Researcher: The target is a HEPN AbiU2-like domain-containing protein from Gammaproteobacteria: MNDEFRTVTDISSSLNEFKKLISSNIFNQPDNPFFKSALIHLLILSRDLTQKSYIKGKTIDFTDDMVVTDKIKNVTFLIKHARDAVCHIDSQNHVLCKENNIMFSFNVIFGKGTLAQIGDLTMTSDYDDDICIFFGDQKIYLVRHIIRAVKEAELYLKEYYKNTEYSFFLSNC

The starting binder is this nanobody: EVQLVESGGGLVQTGDSLRLSCAASGSTVTILSAAWFRQAPGKQRELVARVDKDGSTTYADFAKVRFTISRDTAKQTVYLQMSSLRPEDTAVYYCAVKTESGGYWGQGTQVTVSS

Computed backbone of the complex, before any changes:
């Protein structure tokens, strides 16, 4: 089995699992005991797919609805930092305010609202039709960031392999 | 792990027919979609025919009239019926399948068509 075929099968697997999770009812159920696990799984899958798009020549790089920083320059970096924050308890991505040494665990708002105000930092979700995840002083939206970034990566990766023998393995994702 | 075994290749004359078979080992897997590819010396591997989960088929232009892909879902076996073979059909023919557990290639079977 060559390395390119392994890459294609990993893409296919991640796309299929992502789509199964998105089509499930879990993200409409804030009290579901598997909600956070499913969201962590989506972040892992979306990080995998955006990284594969980057490796194959296209960075998914939109900046809509996010705060651009030196570390978080676009949605690809935002997804990486969100995935790192939920996977590592000692990550600096959890640090909400270094001056007050306040730490904030992974939190979610369904729809529009304010999670907290800590000092001058207000943690607000701006959209009624989305789910906002907060990590440190950053936020990521399920639809506007995660789903959109994965769709853009999917379109690029399918185009990249379109005229190859590997397109067969991506065609039913 | 799924393993695919192609058979039915060989040396034939222009105008002959061959039937290629691709069997999945263990018979416990469910083939969702399948395809035949071929690779002639010095060329890239190219699609010959595919069959999707819903039974729909797609053929390369060179294969539309002369080749038929089919599958036996009870035996989890994929076939390529090749008719009116020409020297330019000489290639190694590869089976490809997609299952719930992933995608797989066969090892290939040689088809040689002499003039």
């Amino acid at each position: 089995m060559n390395d390119e075929f392994r890459t294609v099968t990993d893409i296919s697997s991640s796309l299929n699992e992502f789509k199964k999770l998105i089509s499930s009812n879990i993200f409409n159920q804030p009290d579901n005991p598997f909600f956070k696990s499913a969201l962590i799984h989506l972040l892992i899958l979306s990080r995998d797919l955006t990284q594969k798009s980057y490796i194959k020549g296209k960075t998914i790089d939109f900046t809509d609805d996010m705060v651009v920083t030196d570390k978080i320059k676009n949605v690809t970096f935002l997804i990486k930092h969100a995935r790192d924050a939920v996977c590592h308890i000692d990550s600096q991505n959890h640090v909400l305010c270094k001056e007050n040494n306040i730490m904030f665990s992974f939190n979610v708002i369904f729809g529009k609202g304010t999670l907290a105000q800590i000092g001058d930092l207000t943690m607000t979700s701006d959209y009624d039709d989305d789910i906002c995840i907060f990590f440190g002083d950053q936020k990521i939206y399920l639809v506007r960031h995660i789903i959109r970034a994965v769709k853009e990566a999917e379109l690029y990766l399918k185009e990249y392999y379109k005229n190859t023998e590997y397109s067969f393995f991506l065609s039913n994702c | 792990e799924v393993q695919l075994v192609e058979s039915g290749g060989g040396l034939v004359q222009t105008g002959d027919s061959l039937r290629l078979s691709c069997a999945a080992s263990g018979s416990t897997v469910t083939i969702l979609s399948a395809a035949w590819f071929r690779q002639a010396p010095g060329k890239q591997r190219e699609l010959v025919a595919r069959v999707d989960k819903d039974g729909s088929t797609t053929y390369a232009d060179f294969a539309k009239v002369r080749f038929t892909i089919s599958r036996d879902t009870a035996k989890q076996t994929v076939y390529l019926q090749m008719s009116s073979l020409r020297p330019e059909d000489t290639a190694v023919y590869y089976c490809a399948v997609k299952t719930e557990s992933g995608g797989y290639w066969g090892q290939g079977t040689q088809v040689t068509v002499s003039s």

Where do they meet?

Modeller: At a mostly helical site, where target Phe168 and Phe169 lie against the nanobody's CDR loops and framework, with target Phe5, Glu165 and Ser171 alongside. All structures and binding effects here are computed, not measured. Numbering runs sequentially along each chain, without an antibody scheme. Replaced residues are always the binder's, and the partners they touch are the target's.

Researcher: What about arginine in place of Ser33, histidine in place of Lys98 and phenylalanine in place of Tyr104?

Modeller: Ser33 in CDR1 and Lys98 in CDR3 rest against Phe168, and Lys98 hydrogen-bonds to the Phe169 backbone. Tyr104 in CDR3 grazes Phe5 and Phe169. The variant is predicted to impair binding greatly. It has no reliable placement, perhaps because Phe168 is crowded, though no single replacement can be blamed.

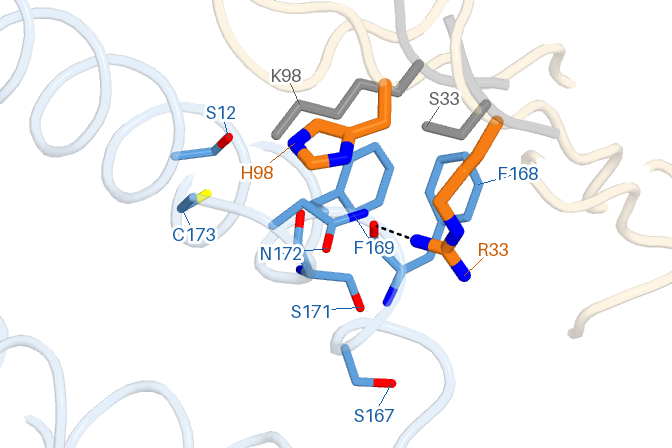
Replacements at binder 33 and 98 near target Phe168 and Phe169, with old side chains gray, new ones orange and target residues blue. In every panel, a dashed line is a polar contact in that particular model; the description keeps to bonds found in a majority of the models.

Researcher: And glutamine in place of Lys98, alone?

Modeller: This changes the same neighbour of Phe168 and Phe169, and the variant is less likely to bind, by the model. Its position is uncertain. Neutral glutamine may lose lysine's backbone hydrogen bond without offering anything in return.

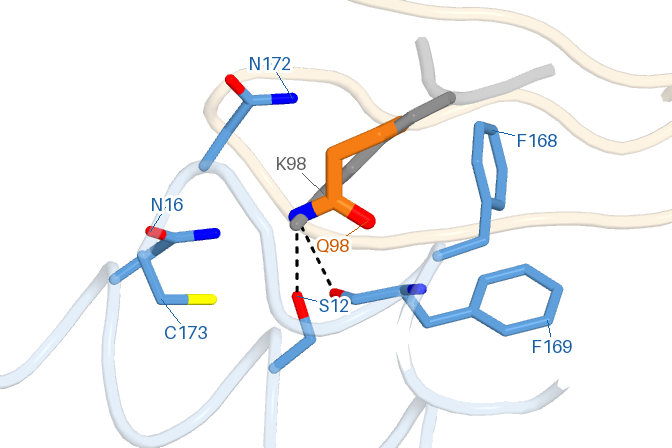
Glutamine in place of Lys98, near target Phe168 and Phe169.

Researcher: Glycine in place of both Ala34 and Tyr104, with isoleucine in place of Arg50?

Modeller: Arg50 in CDR2 lies against Phe168 and hydrogen-bonds to Ser171. Ala34 in CDR1 brushes Phe168, and Tyr104 brushes Phe5 and Phe169. Predicted binding is impaired, and no dependable complex emerges. Isoleucine cannot make arginine's hydrogen bond, and the glycines may loosen the loops.

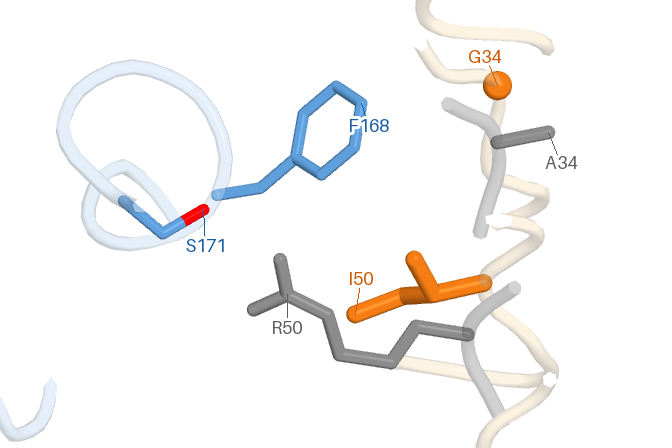
Isoleucine at binder 50 and glycine at 34, near target Phe168 and Ser171.

Researcher: Threonine in place of Ser33 and arginine in place of Ala96?

Modeller: Both old residues touch Phe168, and Ala96 in CDR3 also meets Phe169. The model finds this variant far less likely to bind and cannot place it with confidence. A long, charged side chain probably fits poorly against those rings.

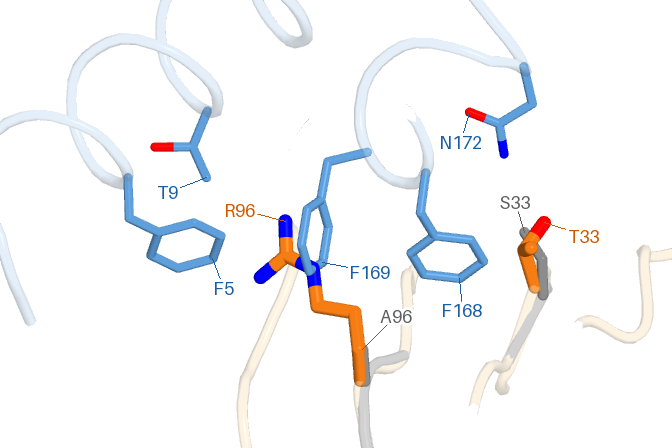
Arginine at binder 96 and threonine at 33, overlaid on the parent's pose near target Phe168 and Phe169.

Researcher: Arginine in place of Ala34 and threonine in place of Ser101?

Modeller: Ala34 only grazes Phe168, and Ser101 in CDR3 has no steady partner. The pair is predicted to improve binding, so this becomes the parent sequence. Arg34 still just grazes Phe168, Thr101 brushes Ser13, and binder Glu100 gains a salt bridge to target Lys20. The benefit may be indirect, through how CDR3 sits.

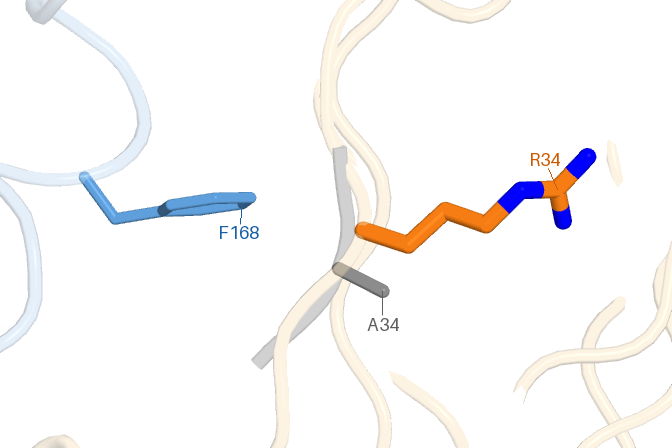
Arginine in place of Ala34, near target Phe168.

Researcher: Tyrosine in place of both Arg50 and Asp52, with arginine in place of Lys98?

Modeller: Arg50 contacts Phe168 and Ser171, while Asp52 in CDR2 skims Asn172. Lys98 now lies against Phe168 and Phe169 and bonds to the Ser171 backbone. Binding is much less likely, by the model, with no trustworthy arrangement. Added bulk and the loss of Arg50's hydrogen bond are plausible causes.

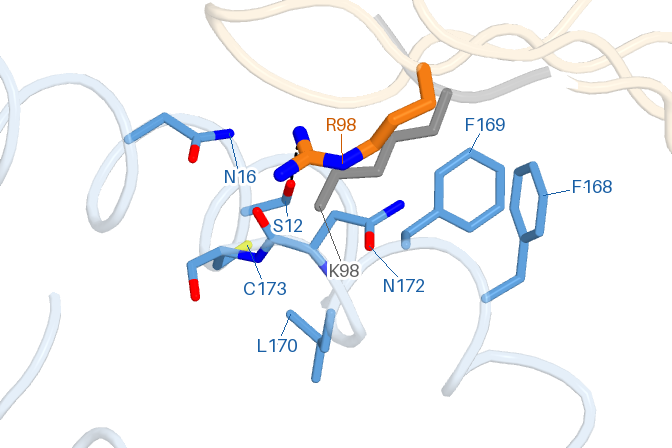
Arginine in place of Lys98, near target Phe168, Phe169 and Asn172.

Researcher: Alanine in place of Ser33, aspartate in place of Glu100 and asparagine in place of Gly103?

Modeller: Ser33 touches Phe168 and hydrogen-bonds to Asn172. In CDR3, Glu100 pairs with Lys20 and has a backbone hydrogen bond to Asn16, while Gly103 hardly reaches Phe5, Thr9 and Phe169. Predicted binding improves, and all three replacements enter the parent sequence.

Asn103 now packs against the residues glycine skimmed and hydrogen-bonds to Thr9 and Ser12. Ala33 keeps the Phe168 contact, and Asp100 keeps the salt bridge. Binder Thr101 gains a backbone hydrogen bond to Ser13, while binder Lys98 reaches Cys173 and bonds to the Phe169 backbone again. Asparagine plausibly helps by filling a partly polar gap, but its contribution is not isolated.

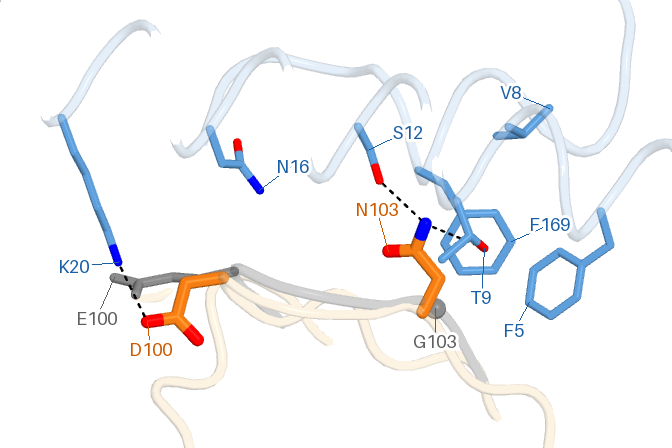
Asparagine at binder 103 and aspartate at 100, near target Phe5, Thr9, Ser12 and Lys20.

Researcher: Valine in place of Ala35, leucine in place of Arg50 and glutamine in place of Val97?

Modeller: Ala35 in CDR1 and Arg50 both meet Phe168, with Arg50 bonding to Ser171. Val97 in CDR3 lightly touches Phe168 and Phe169. The model predicts severely impaired binding and leaves the placement unresolved. Valine may crowd Phe168, and leucine's side chain cannot hydrogen-bond.

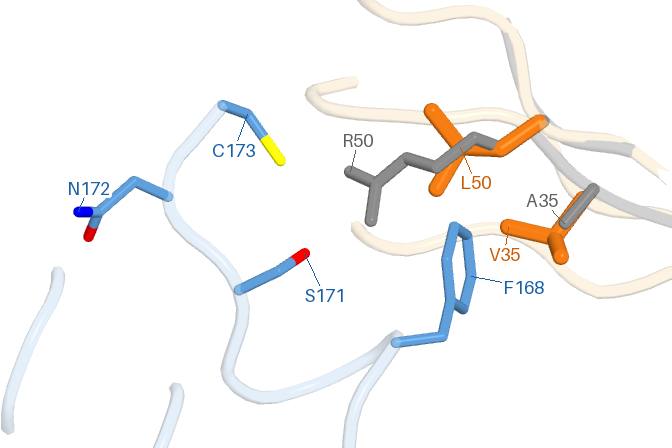
Leucine at binder 50 and valine at 35, overlaid on the parent's pose near target Phe168 and Ser171.

Researcher: Alanine in place of Lys98?

Modeller: Lys98 contacts Phe168, Phe169 and Cys173, and bonds to the backbones of Phe169 and Ser171. The variant is more likely to bind, by the model, and becomes the parent sequence. Ala98 still touches both rings. Binder Leu32 shifts from Cys173 to Asn172, and binder Arg50 gains a hydrogen bond to Asn172. Lysine's bonds thus appear dispensable here. A methyl group may let the target settle in a way that longer glutamine, tried in an earlier parent, does not.

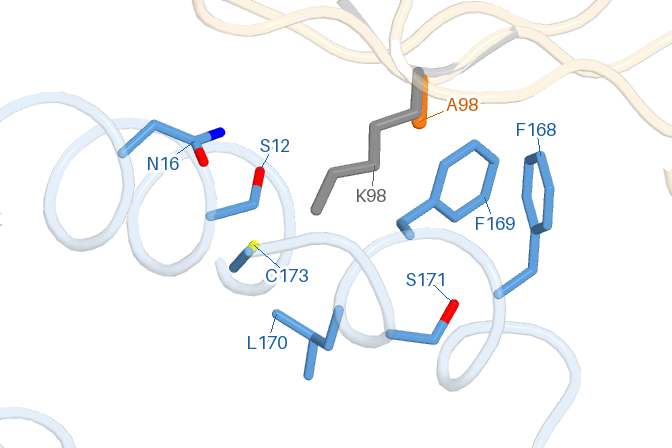
Alanine in place of Lys98, near target Phe168, Phe169, Ser171 and Cys173.

Researcher: Phenylalanine in place of Ala96?

Modeller: Ala96 sits against Phe168 and Phe169. This replacement alone is predicted to impair binding greatly, and no convincing complex forms. Phenylalanine is hydrophobic like its would-be partners, so the likely problem is lack of room.

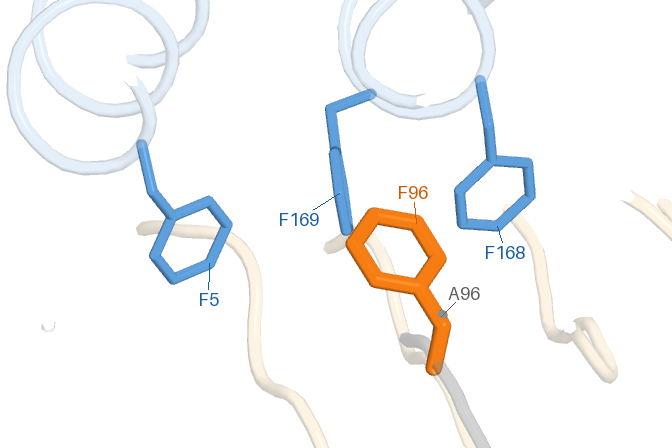
Phenylalanine in place of Ala96, overlaid on the parent's pose near target Phe5, Phe168 and Phe169.

Researcher: Histidine in place of Leu32, valine in place of Ala96 and phenylalanine in place of Ala98?

Modeller: Leu32 in CDR1 rests on Asn172, and both alanines meet Phe168 and Phe169. By the model, binding becomes far less likely. The placement is unreliable, but enlarging both alanines probably overfills the space around the rings.

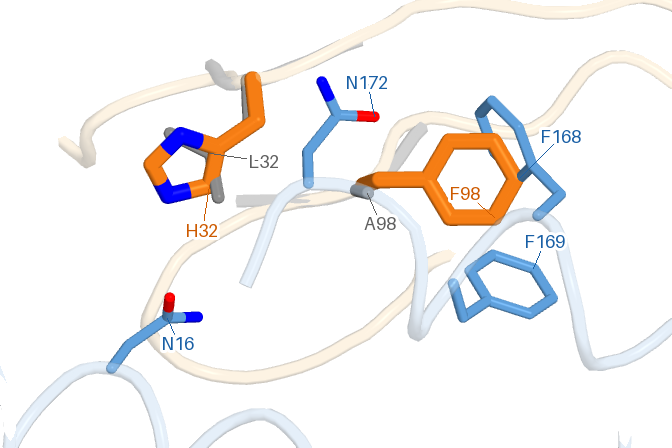
Phenylalanine at binder 98 and histidine at 32, overlaid on the parent's pose near target Phe168, Phe169 and Asn172.

Researcher: Isoleucine in place of Ala96 and tyrosine in place of Ala98?

Modeller: These are the same alanines beside Phe168 and Phe169. Predicted binding is sharply impaired, with no settled pose. Binder Leu32 is unchanged this time, which strengthens the crowding explanation.

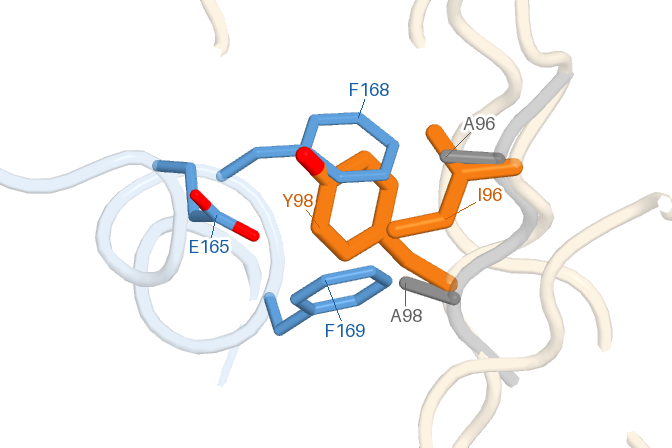
Tyrosine at binder 98 and isoleucine at 96, overlaid on the parent's pose near target Glu165, Phe168 and Phe169.

Researcher: Methionine in place of Val97 and tyrosine in place of Asn103?

Modeller: Val97 skims Phe168 and Phe169. Asn103 fits against Phe5, Thr9 and Phe169, bonding to Thr9 and Ser12. The model rates this variant much less likely to bind and cannot position it reliably. Tyrosine may be too large to reproduce asparagine's bonds, though methionine could also contribute.

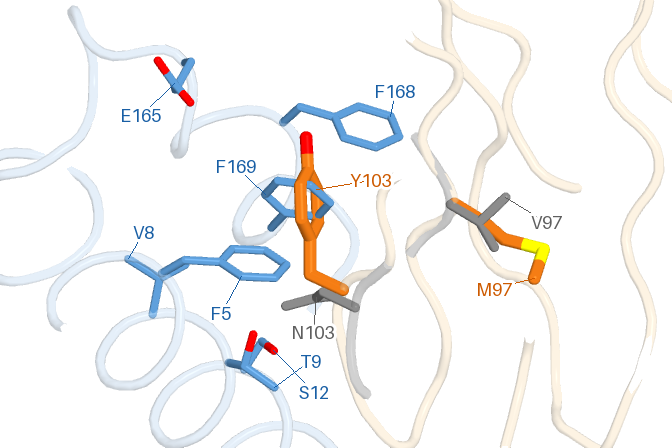
Tyrosine at binder 103 and methionine at 97, overlaid on the parent's pose near target Phe5, Thr9, Ser12 and Phe169.

Researcher: Glutamine in place of Leu32 and isoleucine in place of Arg34?

Modeller: Leu32 lies against Asn172, and Arg34 grazes Phe168. Together the replacements are predicted to impair binding greatly. Gln32 keeps the Asn172 contact and adds a backbone hydrogen bond there, Ile34 still grazes Phe168, and binder Trp105 loses touch with Glu165. These modest changes do not explain so large an effect.

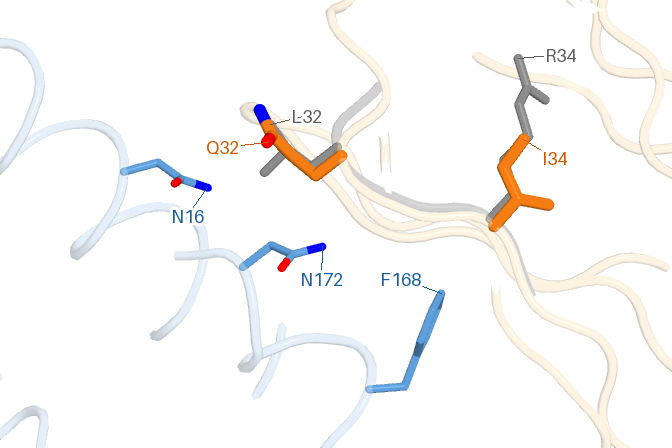
Glutamine at binder 32 and isoleucine at 34, near target Phe168 and Asn172.

Researcher: Aspartate in place of Ala35, proline in place of Ala96 and arginine in place of Tyr104?

Modeller: Ala35 meets Phe168, Ala96 meets Phe168 and Phe169, and Tyr104 brushes Phe5 and Phe169. This variant is far less likely to bind, by the model, and lacks a credible pose. Aspartate may bury a charge against a ring, and proline may distort the backbone.

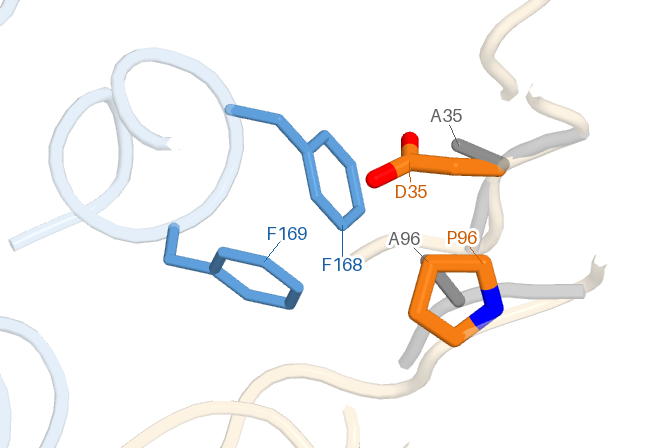
Proline at binder 96 and aspartate at 35, overlaid on the parent's pose near target Phe168 and Phe169.

Researcher: Lysine in place of Ala98 and glycine in place of Asn103?

Modeller: Both restore starting residues. Ala98 touches Phe168 and Phe169, and Asn103 engages Phe5, Thr9, Ser12 and Phe169. The reversal is predicted to impair binding. Lys98 keeps both rings, reaches Cys173 and bonds to Ser12, but Gly103 makes only faint contact. Binder Leu32 and Arg50 lose Asn172, and binder Thr101 loses its bond to Ser13. This suggests Ala98 and Asn103 support contacts beyond their own.

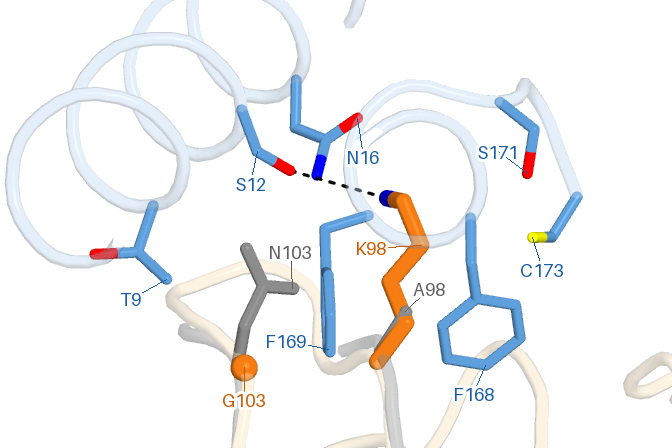
Lysine at binder 98 and glycine at 103, near target Thr9, Ser12, Phe168 and Phe169.

Researcher: Which design is best overall?

Modeller: The parent sequence carrying Ala33, Arg34, Ala98, Asp100, Thr101 and Asn103. Its interface is confidently predicted, and it is far more likely to bind than the start, by the model: EVQLVESGGGLVQTGDSLRLSCAASGSTVTILARAWFRQAPGKQRELVARVDKDGSTTYADFAKVRFTISRDTAKQTVYLQMSSLRPEDTAVYYCAVATDTGNYWGQGTQVTVSS

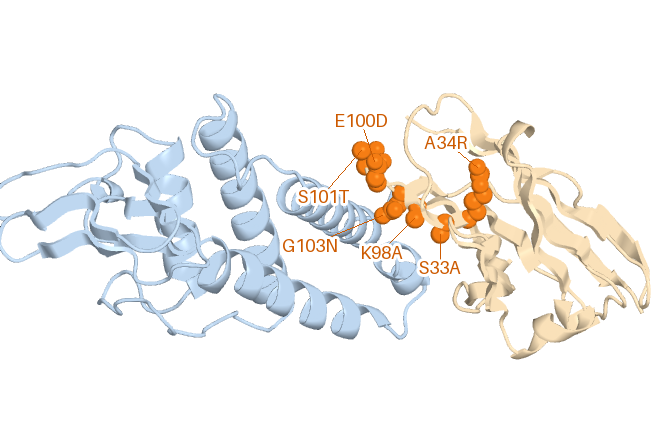
The final complex, with the target pale blue, the binder pale orange and side chains that differ from the start as orange spheres.

Researcher: What does this target want from a binder?

Modeller: The predictions favor a snug, nonpolar seat for target Phe168 and Phe169, lined by binder alanines 33, 35, 96 and 98 and framework Phe37 and Trp105. Those aromatics and binder Arg45 also meet target Glu165.

Around that seat, they favor polar partners: binder Arg50 for Ser171 and Asn172, Asn103 for Thr9 and Ser12, an acidic residue at 100 for Lys20, and a backbone hydrogen bond between Thr101 and Ser13. Keeping binder Leu32 and Arg34 together is also favored, for unclear reasons.

The clearest thing to avoid is bulk at binder 96. Rings at 98 or 103, larger residues at 35 and loss of Arg50 are also disfavored, though only ever seen alongside other replacements.